Designing an antibody Fv against a Roadblock/LAMTOR2 domain protein

The starting design is an antibody Fv that sits across two mostly helical stretches of its target, a Roadblock/LAMTOR2 domain-containing protein from Actinomycetes. Every structure and outcome here is a computed prediction, and no binding has been measured.

Target sequence: MDKEAVLKELTALRADVPGVTETATASVDGMLLVADTDEARPDVLAALAATTLGLGKSTGHETGMGELREVVVRCAGGHIVVYAVGKKALMVVLGDEGLDVARLHVRSRTTVQNLADLVEP

Starting design: VH: QVQLVQSGAEVKKPGASVKVSCKGSGYTFTDQAIHWVRQAPGQRLEWIGEILPLDSKTYYNQKFKGRVTLTVDISASTAYMELSSLRSEDTAVYYCARENFDTPITSSLDVWGQGTLVTVSS VL: DVVMTQSPLSLPVTPGEPASISCRSSQSRLPGGGVIFVNWYLQKPGQSPQLLIYGNSYRASGVPDRFSGSGSGTDFTLKISRVEAEDVGVYYCMQRSPTSSTFGQGTKVEIK

Here is the predicted structure of the unmutated complex.
């Protein structure tokens, strides 16, 4: 896995979307792969994001909605958005209260695809 | 073929308003953003603002905040820029440009309209 | 606001020779902590700007490989390995910020 290329994808997303504060990639098992974080503990974030994604996948399956694309957690202090990246990885995005969620969703499509290519040999 | 086609040249008096249109074709209009940029004669490019058609979210250059309004008509695949309280200093070519989110790494202004000359004279 | 400063502002060239344009940002980070990515545009006489380079170093579709971009932090460079007559015009760097994009002053490239 080219960790420099993964980091470049994460830093570019952060630069393109207002309100994104931190990003990371992890395996669906909760193992951190690459982090672009400041305040968050990236290993803890990876584990929590994997659990969140798993619950999202189970919900989508049980409701007949098909494959999960993302989970958005909206909190008083900001947002946590978890994207499925291929079959075995994820991207977690932390955003502040002003996160431009719509711009994140349109912009993240390319990021998720490029990360899938980088993390799944 | 991705294209942005703008409305024609305008001549206005100080204090009036102008509304420039920008029709997009050859792509899904709601998947990308539209930016507006102007260029006064002999001057550099100046960013005015942007709009995401998906939710009409706008961002404005503070210099123009209060005088500029960006809107879209999704059914017509058309973006609009309205500039009010015109001054002679607003004489410029006004461009729309598409921000393409589907390029690798970062987004960019990859397709530009032909420009609309707005002349403000008394 | 992030200020982008280009040098030189005027660049007379002889066809076949290399050219280099620099662009410097006033700060290394955007509001919100993101790194700065620079796009480069060429505005040929009487035309709309056209994208040459995005994300510091990636050539836009259809752009010849004589154009290259590099840089990070606050210092960014556009290079033309061999200038051709069709390359005349004004070159702009632009910092990408979804909330407050800014352009450099422009560099006018012309044939000696």
């Amino acid at each position: 896995m080219d960790k420099e290329a993964v980091l470049k994808e994460l830093t570019a997303l952060r630069a393109d979307v207002p309100g994104v504060t931190e990003t990371a990639t992890a395996s669906v098992d909760g193992m951190l792969l690459v982090a672009d974080t400041d305040e968050a503990r990236p290993d803890v974030l990876a584990a929590l994001a994997a659990t969140t994604l798993g619950l999202g996948k189970s919900t989508g399956h049980e409701t007949g909605m098909g494959e999960l694309r993302e989970v958005v957690v909206r909190c008083a202090g900001g947002h946590i958005v978890v994207y499925a990246v291929g079959k075995k990885a994820l991207m977690v995005v932390l955003g502040d209260e002003g996160l431009d969620v719509a711009r994140l969703h349109v912009r993240s499509r390319t990021t998720v695809q490029n990360l899938a290519d980088l993390v799944e040999p | 073929q991705v294209q942005l086609v703008q409305s024609g040249a305008e001549v206005k008096k100080p204090g009036a308003s102008v509304k420039v249109s920008c029709k997009g074709s050859g792509y899904t209009f709601t998947d990308q953003a539209i930016h507006w940029v102007r260029q006064a004669p002999g001057q550099r490019l100046e960013w005015i603002g942007e709009i995401l058609p998906l939710d009409s979210k706008t961002y404005y250059n503070q210099k123009f905040k209060g005088r500029v309004t960006l809107t879209v008509d999704i059914s017509a695949s058309t973006a609009y820029m309205e500039l009010s309280s015109l001054r002679s200093e607003d004489t410029a070519v006004y461009y729309c440009a598409r921000e393409n989110f589907d390029t690798p790494i970062t987004s960019s202004l990859d397709v530009w309209g032909q420009g609309t000359l707005v002349t403000v004279s008394s | 606001d992030v200020v982008m400063t280009q040098s030189p502002l005027s660049l007379p060239v002889t066809p076949g020779e290399p050219a280099s344009i620099s662009c410097r940002s006033s700060q290394s980070r955007l509001p919100g902590g993101g790194v700065i990515f620079v796009n480069w545009y060429l505005q040929k006489p009487g035309q709309s700007p056209q994208l040459l380079i995005y994300g510091n170093s990636y050539r836009a579709s259809g752009v010849p490989d004589r154009f290259s971009g590099s840089g990070s932090g606050t210092d960014f460079t556009l290079k033309i390995s061999r200038v051709e007559a069709e390359d005349v015009g004004v070159y702009y760097c632009m910092q990408r910020s979804p909330t407050s994009s800014t352009f450099g002053q422009g560099t006018k490239v012309e044939i000696k």

Numbering is sequential along each chain. Binder residues are marked VH or VL, and all others belong to the target. The VL loops mainly cover the stretch from Lys8 to Pro18. The VH loops reach it too, but chiefly face the stretch from Asp100 to Thr110, forming salt bridges with Arg103 and Arg109.

1. What happens with VH Leu52 to Tyr and VL Pro98 to Leu? VH Leu52 rests against Ala102, Arg103 and Val106, and VL Pro98 against Asp16, Val17 and Pro18. The variant ranks far lower, with no reliable placement on the target. Either larger side chain might crowd its patch.

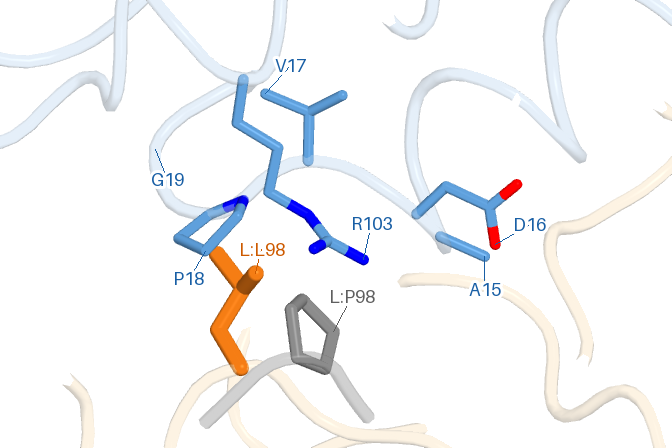
VL Pro98 to Leu, with the old side chain gray, the new one orange and target residues, including Asp16, Val17 and Pro18, blue. The close-ups each come from a single predicted structure, whose polar contacts are dashed; the text counts only contacts that most of the models share.

2. How do VH Leu52 to Asp and VH Thr106 to Arg fare? The leucine covers the patch around Val106, while the threonine touches Ala12. Predicted affinity is much lower, and no convincing complex forms. Burying a carboxylate against nonpolar groups is a plausible cost, though the arginine may contribute.

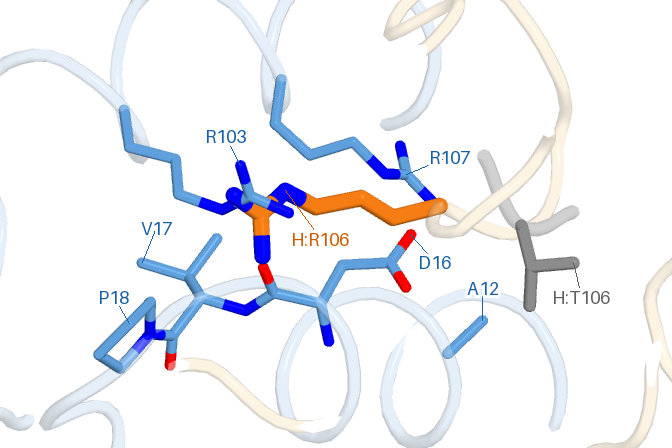
VH Thr106 to Arg, with target Ala12, Asp16 and Arg107.

3. What about VH Leu54 to Ile with VH Tyr59 to Val? The leucine only grazes Ala102 and Val106, whereas the tyrosine lies on Pro18 and hydrogen bonds to Asp100. The pair is expected to hurt badly, leaving the binding position uncertain. Valine has neither the ring nor the hydroxyl, making it the likelier cause.

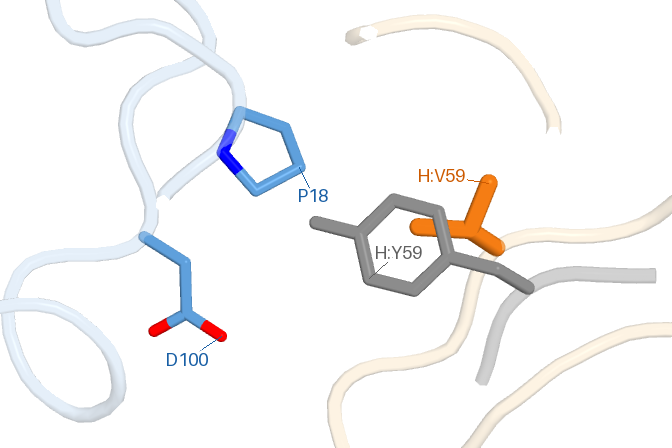
VH Tyr59 to Val, with target Pro18 and Asp100.

4. What follows from VH Tyr59 to Lys and VL Tyr58 to Asp? The first tyrosine spans Pro18 and Asp100, and the second leans on Lys8 and hydrogen bonds to it. This design ranks far lower and has no dependable pose. The new charges look complementary to Asp100 and Lys8, but perhaps cannot replace the packing of two rings.

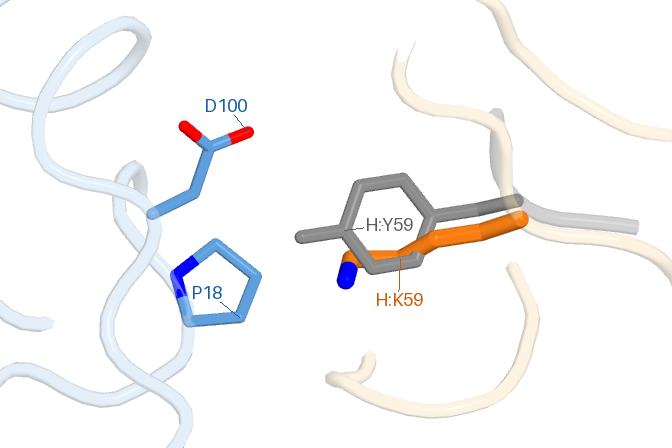
VH Tyr59 to Lys, with target Pro18 and Asp100.

5. And VH Tyr59 to His with VL Phe37 to Gly? The tyrosine meets Pro18 and Asp100, and the phenylalanine covers Thr11, Ala12 and Ala15. Predicted affinity falls sharply, and the Fv cannot be placed with confidence. Glycine probably leaves that helix face bare, while histidine may fall short of Asp100.

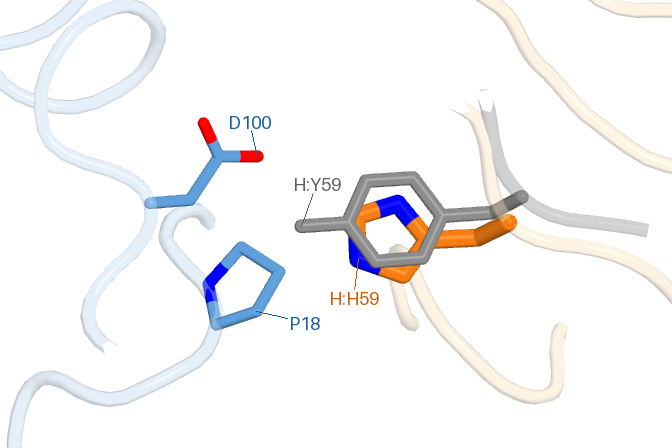
VH Tyr59 to His, with target Pro18 and Asp100.

6. What do VH Phe101 to Leu and VL Val35 to Pro do? The phenylalanine contacts Arg103, Val106 and Arg107, with a backbone hydrogen bond to Thr110. The valine brushes Thr11 and Ala15. The variant ranks about level with the start, which remains the best design so far. VH Leu101 keeps only Arg103 and Val106, VL Pro35 settles against Thr11, and VH Glu99 now lies near the like-charged Asp16. Small gains and losses may cancel.

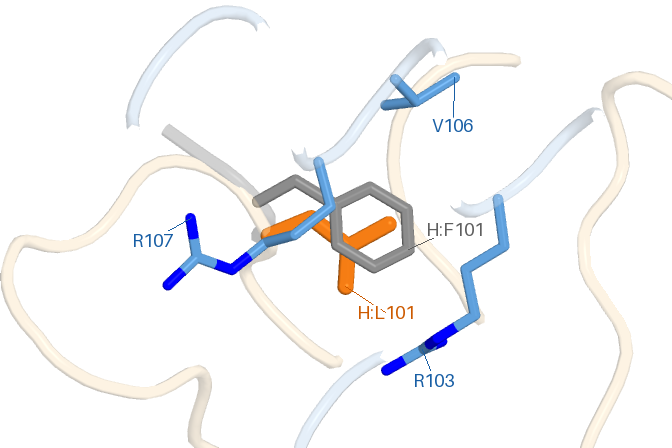
VH Phe101 to Leu, with target Arg103, Val106 and Arg107.

7. How does VH Thr103 to Ser combine with VL Pro98 to Leu? The threonine scarcely reaches Thr110, while the proline fits against Asp16, Val17 and Pro18. The result ranks lower. The serine keeps the faint contact, but the leucine holds only Pro18, and VH Glu99 again approaches Asp16. Losing the proline's compact fit seems the likeliest reason.

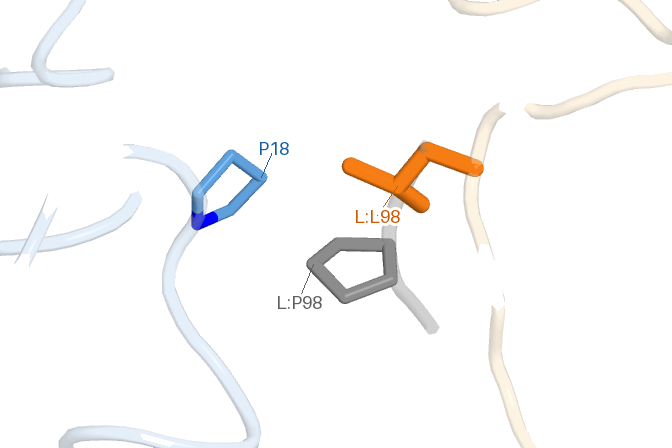
VL Pro98 to Leu, with target Pro18.

8. What if VH Glu99 to Asp accompanies VL Pro98 to Leu? The glutamate forms a salt bridge with Arg103, and the proline lies along Asp16 to Pro18. Predicted affinity is far lower, with no trustworthy pose. The drop exceeds that in trial 7, suggesting that the shorter acid adds a cost of its own.

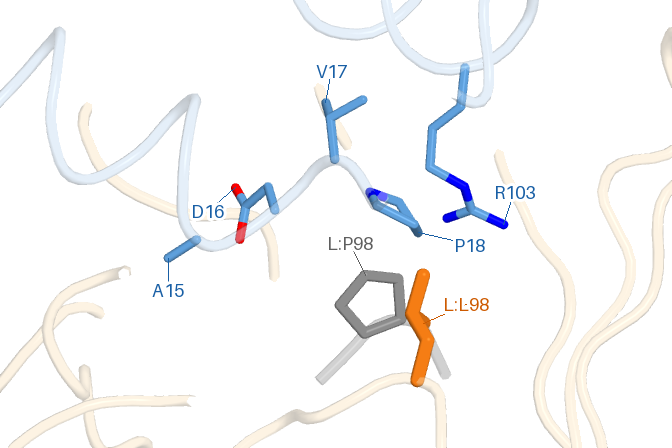
VL Pro98 to Leu, with target Asp16, Val17, Pro18 and Arg103.

9. Where do VH Lys57 to Pro and VH Thr103 to Ser lead? The original residues make only glancing contact, with Asp100 and Thr110 respectively. The design ranks far lower and lacks a clear binding position. Those contacts do not explain it, but proline may distort the loop carrying VH Leu52 and VH Tyr59.

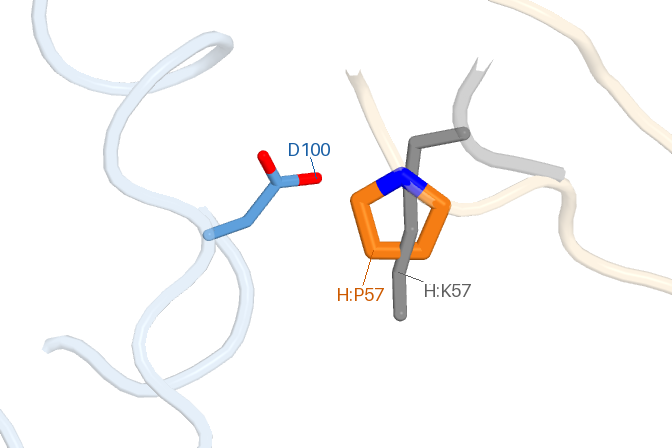
VH Lys57 to Pro, with target Asp100.

10. What about VH Leu52 to Phe with VH Thr106 to Lys? The leucine sits on Ala102, Arg103 and Val106, and the threonine on Ala12. Predicted affinity is higher, making this the best design so far. VH Phe52 covers the same three residues, while VH Lys106 keeps Ala12 and adds packing and a salt bridge with Asp16. The broader ring, the new charge pair or both apparently outweigh some costs: VH Phe101 leaves Val106, VH Asp102 loses its hydrogen bond to Thr110, and VH Glu99 nears Asp16.

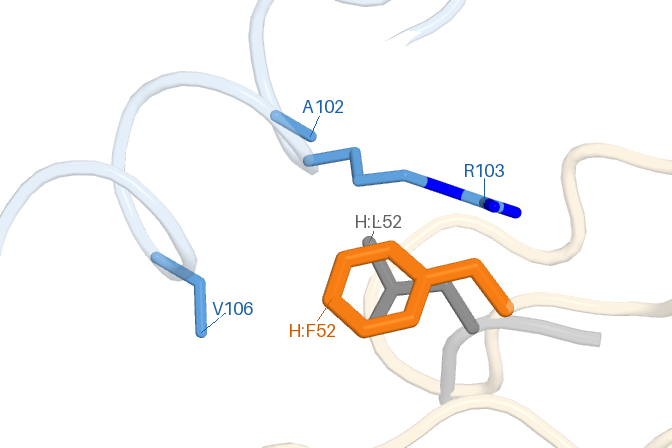
VH Leu52 to Phe, with target Ala102, Arg103 and Val106.

11. From that design, what do VH Glu99 to Asp and VH Lys106 to Leu bring? The glutamate pairs with Arg103 but lies near Asp16, while the lysine touches Ala12 and pairs with Asp16. Together the mutations are expected to hurt greatly. The aspartate makes no stable contact, the leucine merely rests on Ala12 and Asp16, and VL Gly32 loses a backbone hydrogen bond to Arg14. Leaving Asp16 covered without its lysine partner may be an important cost.

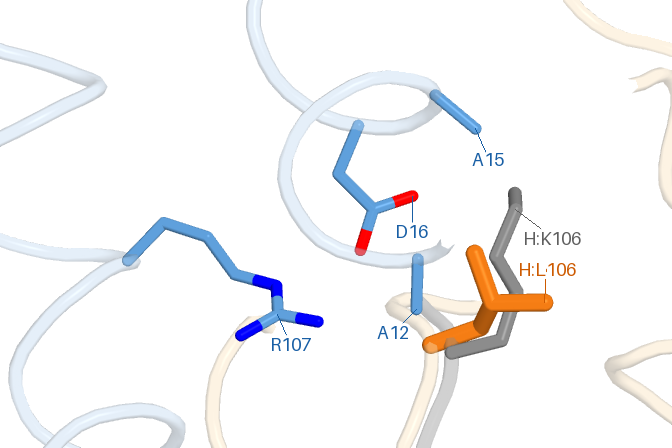
VH Lys106 to Leu, with target Ala12, Ala15 and Asp16.

12. How do VH Ser107 to Gly and VL Phe37 to Tyr compare? The serine hydrogen bonds to Asp16 through both backbone and side chain, and the phenylalanine lies over Thr11, Ala12 and Ala15. The variant ranks far below the best design so far, and its placement is unreliable. Glycine may loosen the loop, or the tyrosine hydroxyl may fit poorly against the helix.

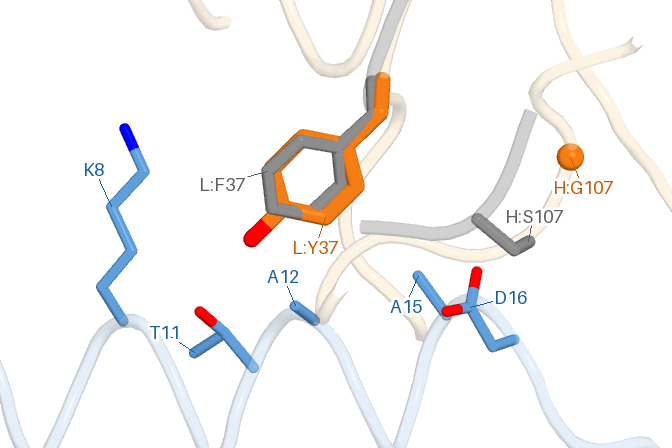
VL Phe37 to Tyr and VH Ser107 to Gly, with target Thr11, Ala12, Ala15 and Asp16.

13. What comes of VH Gln32 to His and VH Ile105 to Thr? The glutamine has no lasting target contact. The isoleucine touches Lys8 and Glu9, with a backbone hydrogen bond to Arg107. The design ranks higher, and both mutations are carried forward. VH Thr105 keeps the backbone bond and adds a hydrogen bond to Glu9, although VL Tyr58 loses its bond to Lys8. A small polar side chain probably suits this charged spot. VH His32 makes no steady contact either, but could act indirectly.

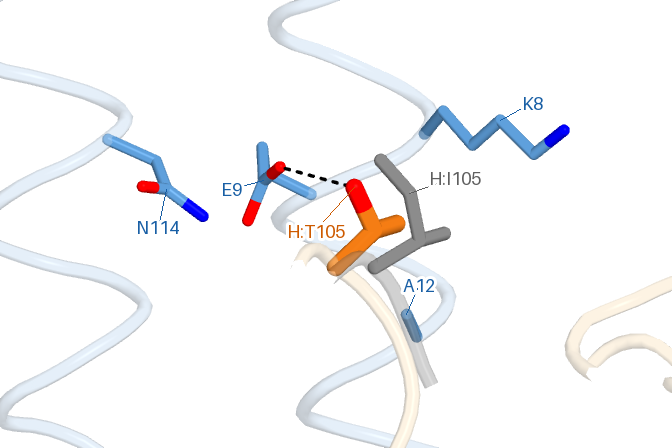
VH Ile105 to Thr, with target Lys8, Glu9 and Ala12.

14. What happens with VH Glu99 to Gln and VL Arg96 to Leu? The glutamate bridges to Arg103 while lying near Asp16, and the arginine sits close to the similarly positive Arg103. The pair is expected to help, giving a new best design so far. VH Gln99 only skims Asp16 and Arg103, and VL Leu96 just reaches Ala15. Relief of two repulsions, with less charge to bury, may be worth more than the lost salt bridge.

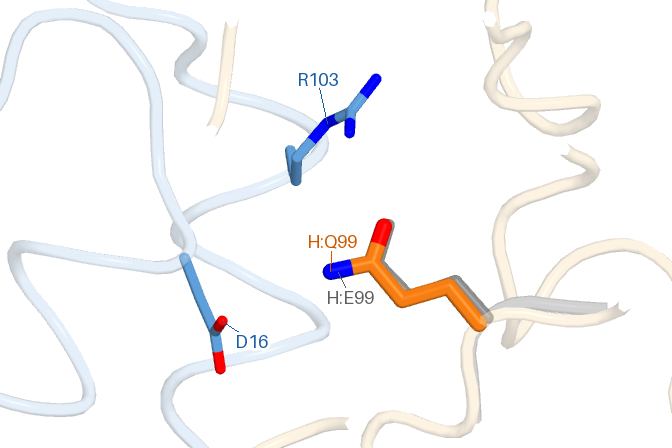
VH Glu99 to Gln, with target Asp16 and Arg103.

15. What do VH Ser107 to Tyr and VL Gly34 to Gln change? The serine holds Asp16 by hydrogen bonds, and the glycine lightly touches Arg14. Predicted affinity is much lower, and no credible pose emerges. Tyrosine may be too bulky to reproduce the serine's bonds, or the VL loop may need glycine's flexibility.

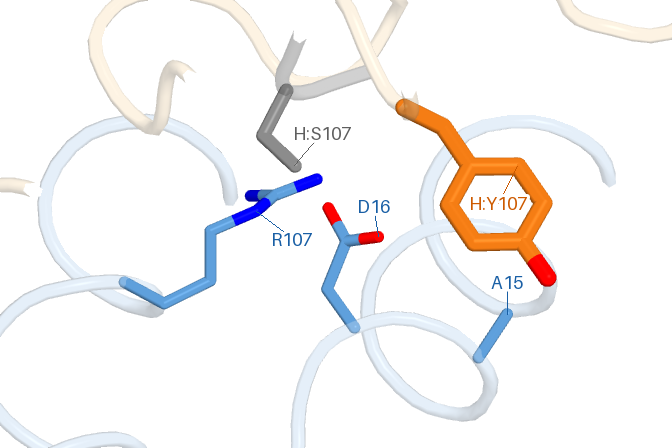
VH Ser107 to Tyr, with target Ala15, Asp16 and Arg107.

The best design overall comes from trial 14. It carries VH Gln32 to His, VH Leu52 to Phe, VH Glu99 to Gln, VH Ile105 to Thr, VH Thr106 to Lys and VL Arg96 to Leu. It ranks far higher than the start, and its interface is predicted with confidence.

Final design: VH: QVQLVQSGAEVKKPGASVKVSCKGSGYTFTDHAIHWVRQAPGQRLEWIGEIFPLDSKTYYNQKFKGRVTLTVDISASTAYMELSSLRSEDTAVYYCARQNFDTPTKSSLDVWGQGTLVTVSS VL: DVVMTQSPLSLPVTPGEPASISCRSSQSRLPGGGVIFVNWYLQKPGQSPQLLIYGNSYRASGVPDRFSGSGSGTDFTLKISRVEAEDVGVYYCMQLSPTSSTFGQGTKVEIK

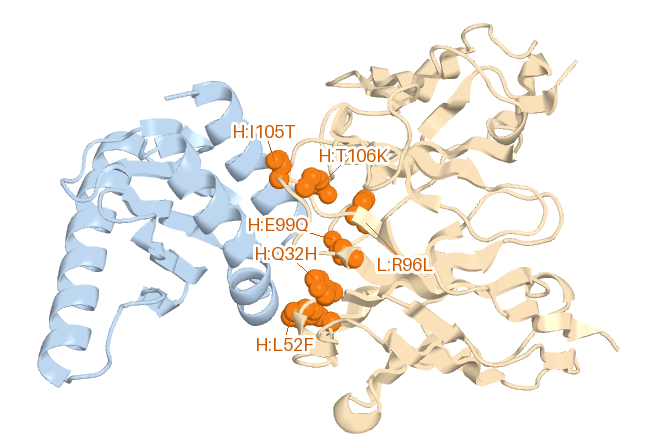
The whole final complex, with the target pale blue, the binder pale orange and side chains that differ from the start as orange spheres.

What does this target want from a binder? The predictions favor rings on its small nonpolar patches: VH Phe52 over Ala102 and Val106, VL Phe37 over Thr11, Ala12 and Ala15, and VH Tyr59 and VL Pro98 at Pro18. VH position 101 appears to accept either phenylalanine or leucine.

They also favor well-placed partners for its charges. Asp16 takes VH Lys106 and the small hydroxyl side chain of VH Ser107, while Glu9 takes VH Thr105. VH Glu50 and VH Asp31, neither of them varied, pair with Arg103 and Arg109. At VH 99 and VL 96, where the opposite charges of Asp16 and Arg103 are both close, neutral side chains are preferred as a pair.

The predictions argue against removing the rings at VH 59, VL 37 and VL 58, or replacing VL Pro98 or VH Ser107. Designs also rank far lower with aspartate at VH 52 or VH 99, proline at VH 57, arginine or leucine at VH 106, or tyrosine at VH 52 or VL 37. Because every trial changes two residues, each preference at a single position remains an inference.